The nanobody covered a surface of β-strands on a PepSY domain-containing protein from Candidatus Pacearchaeota, where hydrophobic side chains lay among charged ones, with loops alongside.

Target sequence: MKFSEDYKKLKESSEFNLFKQENPDAFLSGCFFVKDNEAKIETRQIDFFMLHKNKIATFTISNEIFLRIEDQIIIENKRNPLEFIDGIECDFDKIEIMMNEELEKKVVDRKINKIIAVLHNYENKNLWIVTVMLNNFNMLKLKVDADNGEILESKVSNLFDMVRIEKKEK

Starting nanobody: EVKLVESGGGLVQPGGSLRLSCAASGSISRFFNLGWYRQTPGKQRDLVADIDFFRITNYGDSVKGRFTISRDNTKNTVYLQMNSLKPEDTAVYYCYGLDRLADAYWGQGTQVTVSS

Folding the sequences together gives this model.
């Protein structure tokens, strides 16, 4: 699974070329990979931000390319997506190697349930944000600089600690 | 800010049905996990059901076969259909979600009471 190959396929498609003719101000804002190891299914998506329309165009990359335009985006940091800086040196194939190495260091006797990987521009850096969901409700969250392969964060946390409603009284 | 808001709780007799809704203030089409858990006072929470990006579902053992989770991305809503309700299903039901970055989103809860 590689972003560079998916992006090349997208740029060569008639769907993308028509989209760019109609939306010349749209820019690459990131990608989203999901893999379910139990069900053996995956999806690969490449996002473009339509600056004038304030919308996200999502291309699903498969045997065919499907476009979906969303009327609303989730903005974590109260800002629009940044334009992706072209050219990454650390693609997902290297990320998978690093992911498995981190799991071996930090987690014993693990089965990978799902892998979720996001590539986006955050504070003028191309970042991989990888979440590895394990069968025991533990997750490895990995943050990697996509330009140089530096691990910026590697943390194991429990899913229920992240979604648990706090019952602590004041 | 994305918020999750539950509705559809209430009082119901044993054997009855309720449908819970969890409405999001933003798009859920990109959430990789959405679900429900419940809590009885003084006890730890139980996972009730969740549904992932591929619409693969997971259920707690005590509700399997009686409850059904679904998601409607066009309405930004997650549903929990609860059939054959029992007194032990009495709890506060909370919606939760994990976005693409594994950031957690929480509901405020809705009370379900199953009593004669």
């Amino acid at each position: 699974m590689k972003f560079s190959e998916d992006y090349k396929k997208l740029k060569e498609s008639s769907e993308f070329n028509l989209f760019k003719q109609e939306n010349p101000d749209a820019f690459l804002s990131g990608c989203f990979f999901v893999k379910d190891n139990e069900a053996k299914i995956e999806t690969r998506q490449i996002d473009f931000f339509m600056l004038h329309k304030n919308k996200i165009a999502t291309f699903t990359i498969s045997n065919e390319i499907f476009l979906r335009i969303e009327d609303q985006i989730i903005i974590e940091n109260k800002r629009n997506p940044l334009e992706f800086i072209d050219g990454i040196e650390c693609d997902f194939d290297k990320i998978e190697i690093m992911m498995n190495e981190e799991l071996e260091k930090k987690v014993v006797d693990r089965k990978i349930n799902k892998i979720i990987a996001v590539l986006h521009n955050y504070e003028n850096k191309n970042l991989w944000i990888v979440t590895v969901m394990l069968n025991n409700f533990n997750m490895l969250k990995l943050k990697v600089d996509a330009d140089n392969g530096e691990i910026l964060e590697s943390k194991v946390s429990n899913l229920f600690d992240m979604v648990r409603i706090e019952k602590k009284e004041k | 800010e994305v918020k999750l808001v539950e509705s559809g709780g209430g009082l119901v007799q044993p054997g009855g049905s309720l449908r819970l809704s969890c409405a999001a203030s933003g798009s859920i089409s990109r959430f990789f996990n959405l679900g429900w858990y419940r809590q009885t006072p003084g006890k730890q929470r139980d996972l009730v059901a969740d549904i992932d990006f591929f619409r693969i579902t997971n259920y707690g053992d005590s509700v399997k076969g009686r409850f059904t989770i679904s998601r409607d991305n066009t309405k930004n809503t997650v549903y929990l259909q609860m059939n054959s309700l029992k007194p032990e299903d009495t709890a506060v039901y909370y919606c939760y979600g994990l976005d693409r970055l594994a950031d957690a989103y929480w509901g405020q809860g809705t009370q379900v009471t199953v009593s004669s």

All structures and changes in binding described here came from computation, not experiment. Residues are numbered sequentially along each chain, not by an antibody scheme, and mutations always belong to the binder.

The first variant was S27T/R30N/D99K/A102Y. In CDR1, R30 had formed a salt bridge with target D47 and a hydrogen bond with target T58. In CDR3, A102 had rested against target T131, while S27 and D99 were peripheral. These mutations were expected to lower affinity sharply and were dropped. No reliable pose emerged, leaving lost polar contacts and crowding at 102 as untested explanations.

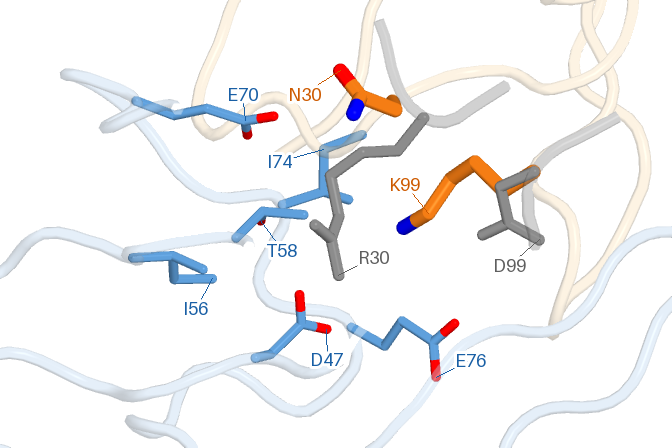
R30N and D99K overlaid on the earlier pose near target D47, T58 and E76, with old side chains gray, new ones orange and target residues blue. Throughout, dashed lines are the polar contacts of just the one model drawn; the text counts only contacts that most of the models share.

N33Q/A102G lengthened a CDR1 residue with no steady contact and removed the methyl group facing target T131. The binder was predicted to bind more tightly, and this became the best design so far. The pose shifted: binder F32 reached target V34 and K114, and binder L98 met target M133, although R30 lost its polar contacts. Both new residues only grazed the target, so they may have helped by letting their neighbours settle.

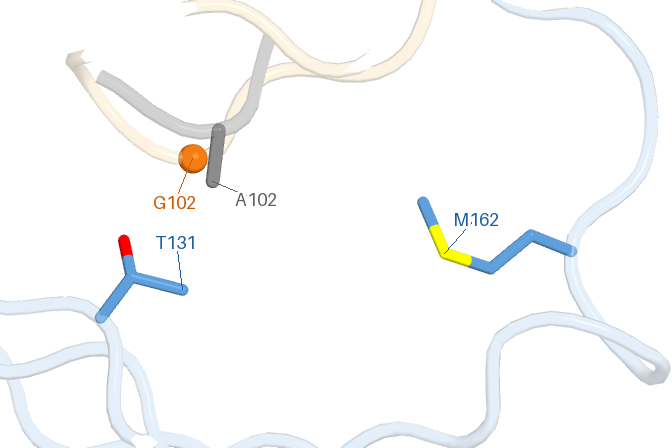
A102G beside target T131 and M162.

R30Y/Y96N/D103W/Y105Q replaced Y96, which lay against target L159, D103, which paired with target K141, and two marginal residues. In the prediction, this left the interaction about as strong, and it was not kept. N96 largely lost its contact, but W103 leaned on target K141 and Y30 on target I74, so new packing may have offset the losses.

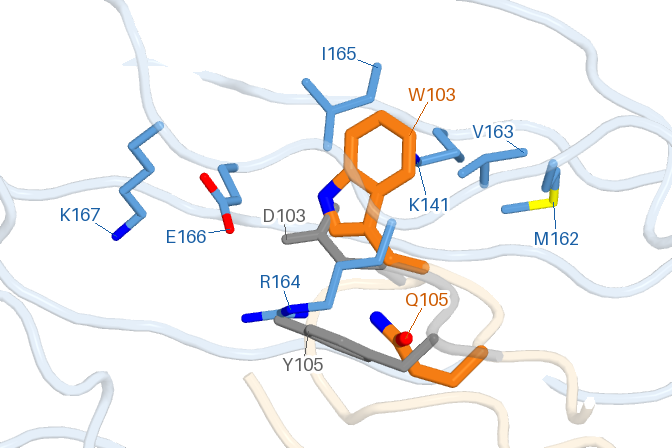
D103W and Y105Q near target K141 and E166.

S29L/F32Y altered CDR1, where S29 brushed target E70 and binder F32 sat against target V34, K114 and I116. Compared with the best design so far, it showed a predicted loss of affinity. Y32 kept those partners, but binder F54 and L101 lost some packing, suggesting a cost elsewhere in the interface.

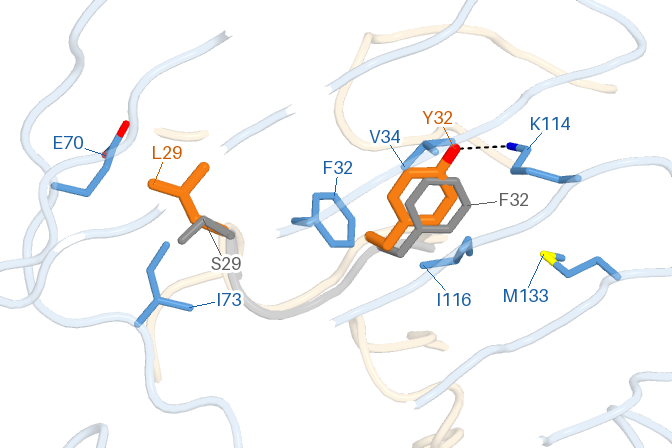
F32Y and S29L with target V34, E70, K114 and I116.

R30V/G102K changed an arginine that skimmed target I74 and the glycine near target T131 and K141. The pair was expected to lower affinity greatly. The complex could not be modelled reliably, but a long, positive side chain might have been both cramped and repelled beside target K141.

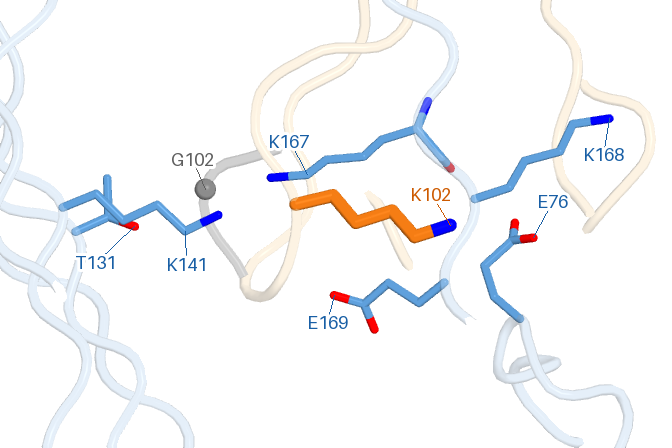
G102K overlaid on the earlier pose near target T131 and K141.

F53M/N58K/A104V changed CDR2 residues lightly touching target Q45 and F137, respectively, and a CDR3 alanine against target M162. With it, the modelled binder appeared to bind more tightly, and all three mutations were carried forward. In a shifted pose, M53 met target F32, K58 formed a salt bridge with target E38, and V104 nestled among target M139, L159 and M162. Either charge pairing or fuller hydrophobic packing could have contributed.

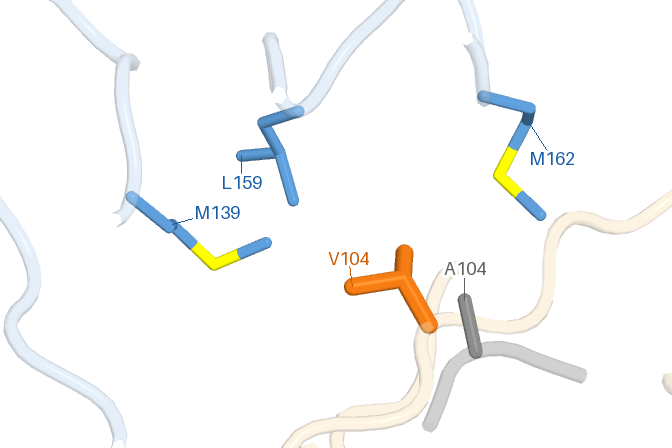
A104V among target M139, L159 and M162.

R30F/G102M removed a hydrogen bond from R30 to the backbone of target I74 and added a side chain near target T131. Its computed effect was to weaken the interaction. F30 lay against target I73 and I75, and M102 against target I116 and T131, but binder Q33 and Y37 lost contacts. Bulk at 102 may have propped the surfaces apart.

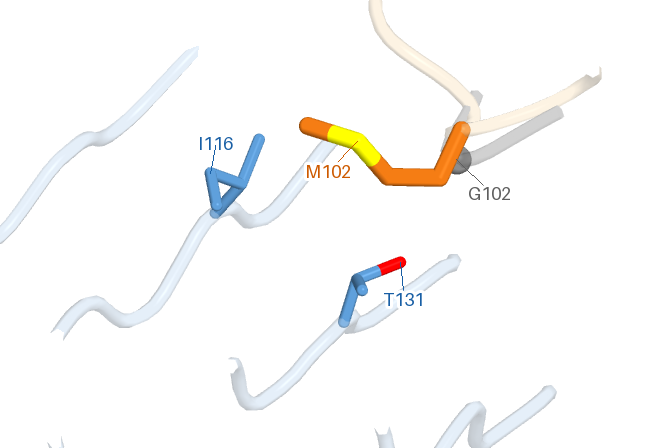
G102M beside target I116 and T131.

I56L/K58S changed binder I56, which grazed target A39 and I41, and the lysine paired with target E38. Relative to the best design so far, it showed a predicted drop in affinity. L56 remained marginal, S58 found no partner and the pose moved, making the missing salt bridge a plausible cause.

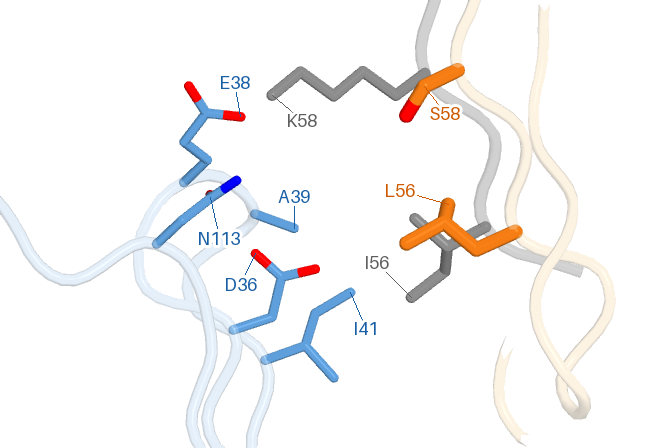
I56L and K58S near target E38, A39 and I41.

M53Y/D99N replaced the methionine on target F32 and an aspartate just reaching target I116. It was expected to leave affinity essentially intact and was not adopted. Y53 hydrogen-bonded to target E70, which also paired with binder R30, perhaps an even trade of packing for polar contacts.

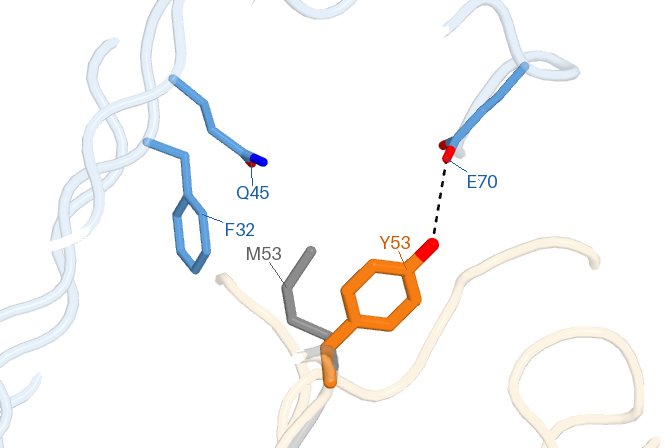
M53Y with target F32, Q45 and E70.

F54Q/K58N took away a CDR2 ring lying on target V34 and T43, along with the bridge to target E38. The binder was predicted to bind less tightly. Q54 hydrogen-bonded to target T43, while N58 made no lasting contact. Both variants that removed K58 had now fared worse, supporting a role for its charge, though neither isolated it.

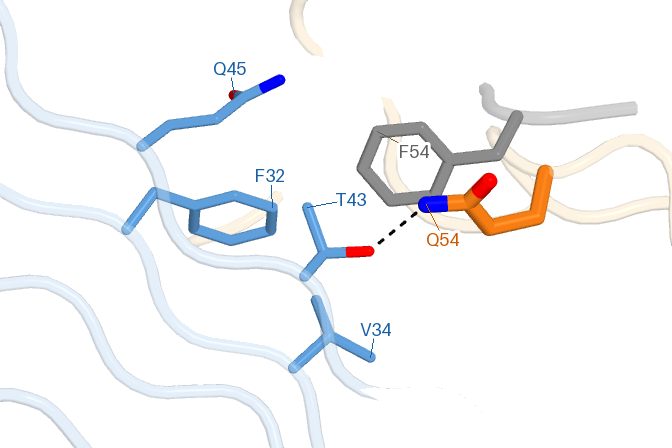
F54Q beside target V34 and T43.

Next came R30I/F32Y/L34V/L98M. R30 had bonded to the backbone of target I74, binder F32 had contacted target F32, V34, K114 and I116, and L98 had touched target M133; L34 had no steady partner. The combination strengthened the predicted interaction and became the best design so far. I30 lay against target I75, M98 stayed on target M133, and V34 remained out of contact. Y32 kept the ring's packing and hydrogen-bonded to target K114, as binder Q33 lost its own bond there. This may have helped, but F32Y had also appeared in a poorer variant, so context probably mattered.

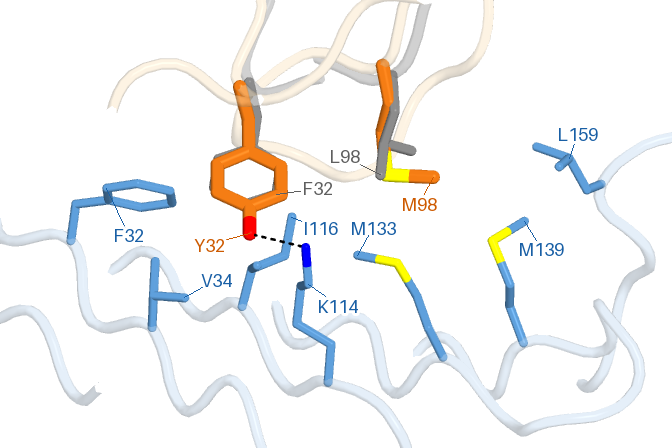
F32Y and L98M with target V34, K114, I116 and M133.

S27M/I30W/M98L/D99Y enlarged two CDR1 residues near target I75, restored leucine against target M133 and replaced the aspartate near target I116. Against the best design so far, it showed a large predicted loss of affinity. M27 and W30 both reached target I56 in a shifted pose, while binder Y32, Y37 and I56 lost contacts. Bulk at the edge may have drawn the binder out of position.

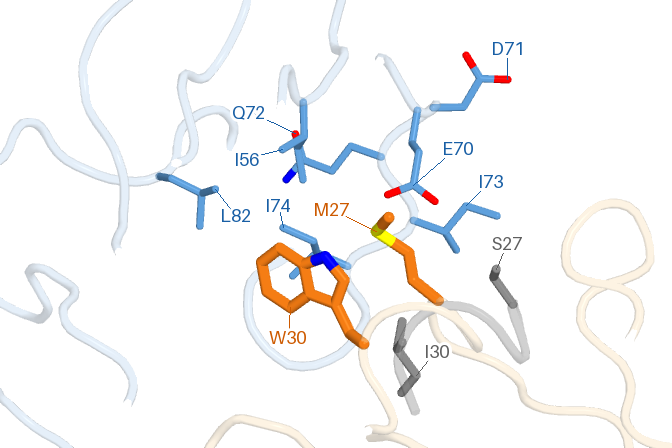
S27M and I30W near target I56, E70 and I73.

I30M/M98L/R100W/G102H changed the residues at target I75, M133 and T131, together with R100, which lay on target F32 and paired with target D47. It was expected to reduce affinity severely. No dependable pose was found; losing the salt bridge and crowding CDR3 were both possible causes.

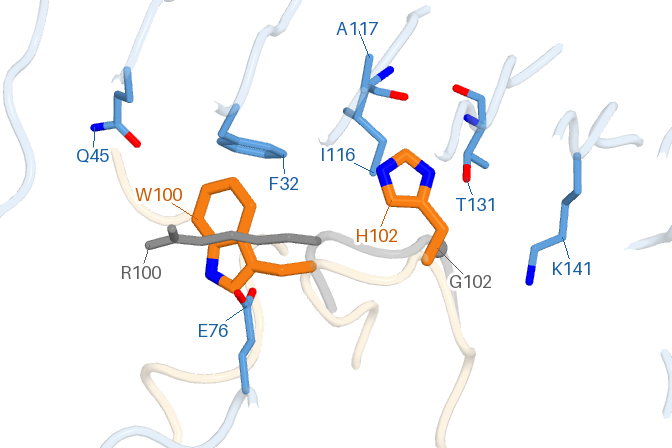
R100W and G102H overlaid on the earlier pose near target F32, I116 and T131.

I30V/Q33Y/G102D trimmed the residue on target I75, enlarged one brushing target K114 and put a charge near target I116 and T131. The binder was predicted to bind far less tightly. There was no trustworthy structure to inspect, but burying a carboxylate against this largely nonpolar patch would probably be costly.

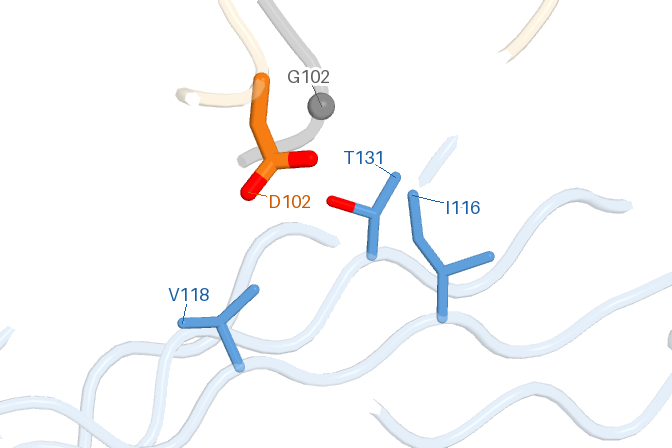
G102D overlaid on the earlier pose near target I116, V118 and T131.

S29L/I30R/M53Q changed a serine with no steady partner, the isoleucine on target I75 and the methionine on target F32. It left the computed interaction much the same and was set aside. R30 and Q53 made only glancing contact, but new hydrogen bonds from binder Q33 and R100 to target K114 and Q45, respectively, may have compensated.

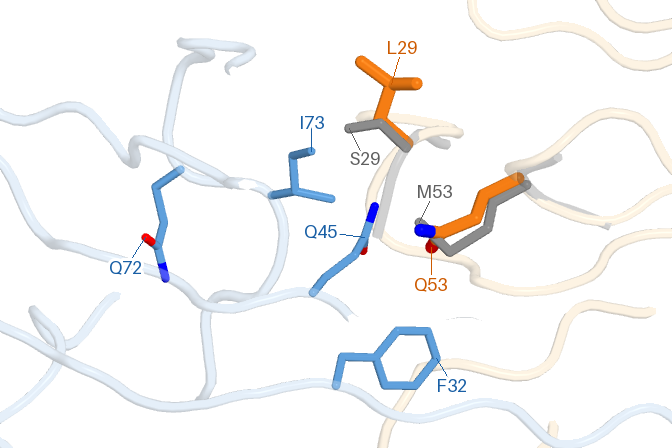
M53Q and S29L with target F32, Q45 and I73.

Y32I/I56V removed the tyrosine bonded to target K114 and shortened the residue resting on target I41. Beside the best design so far, it showed a predicted decline in affinity. I32 still touched target F32 and I116 but no longer target V34 or K114, and V56 scarcely reached target I41. The smaller side chains apparently covered too little surface.

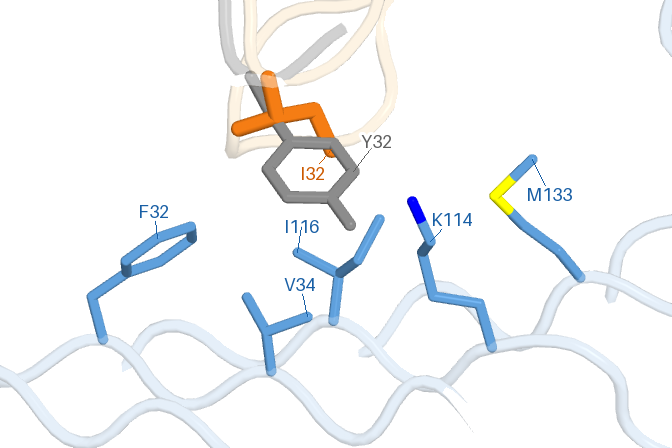
Y32I among target F32, V34, K114 and I116.

I30R/R55G replaced the isoleucine on target I75 and a CDR2 arginine with no steady contact. It was expected to leave affinity about unchanged and was not retained. R30 only grazed target I73 and G55 found no partner, suggesting that neither replaced side chain was essential.

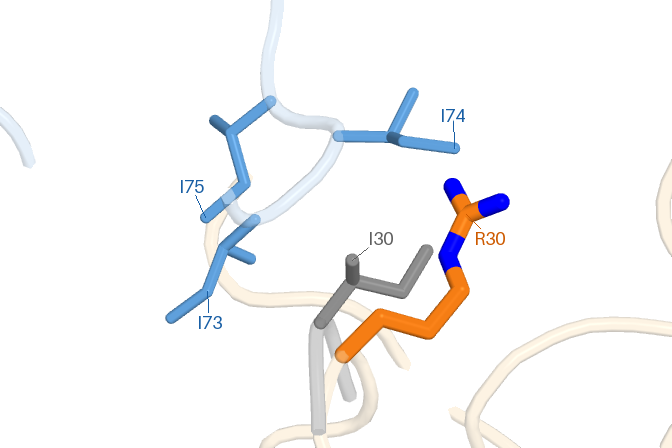
I30R near target I73, I74 and I75.

The best design overall combined N33Q/A102G, F53M/N58K/A104V and R30I/F32Y/L34V/L98M. It had a confidently modelled interface and was predicted to bind far better than the start.

Final nanobody: EVKLVESGGGLVQPGGSLRLSCAASGSISIFYQVGWYRQTPGKQRDLVADIDMFRITKYGDSVKGRFTISRDNTKNTVYLQMNSLKPEDTAVYYCYGMDRLGDVYWGQGTQVTVSS

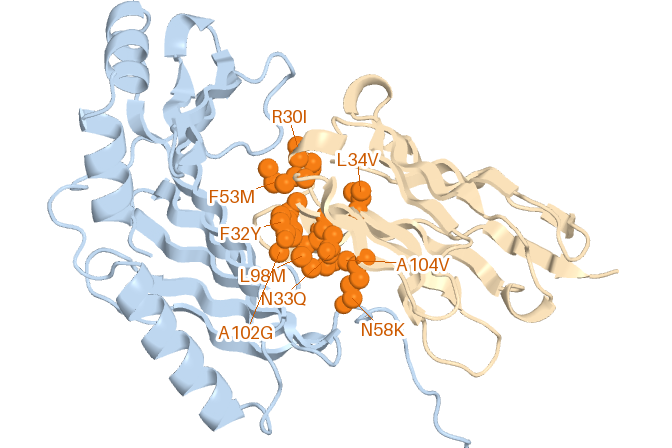
The final complex, with the target pale blue, the binder pale orange and side chains that differ from the start as orange spheres.

For this target, the predictions favored hydrophobic coverage of the strands: an aromatic ring at binder position 32 over target F32, V34, K114 and I116, another at 54 beside target T43, and nonpolar side chains at 56, 98 and 101 against target I41, M133 and V118, respectively. Binder V104, with framework Y37 and W106, covered the target loop around L159 and F160. Binder K58, R100 and D103 complemented the charges of target E38, D47 and K141, though D103 appeared replaceable.

Binder positions 30 and 53 accepted several chemistries, whereas 102 was best kept as glycine: every variant with something larger than alanine there fared worse, although always alongside other mutations. The predictions also argued against removing K58, giving up the rings at 32 or 54, or adding bulk that gained local contacts at the expense of the wider interface.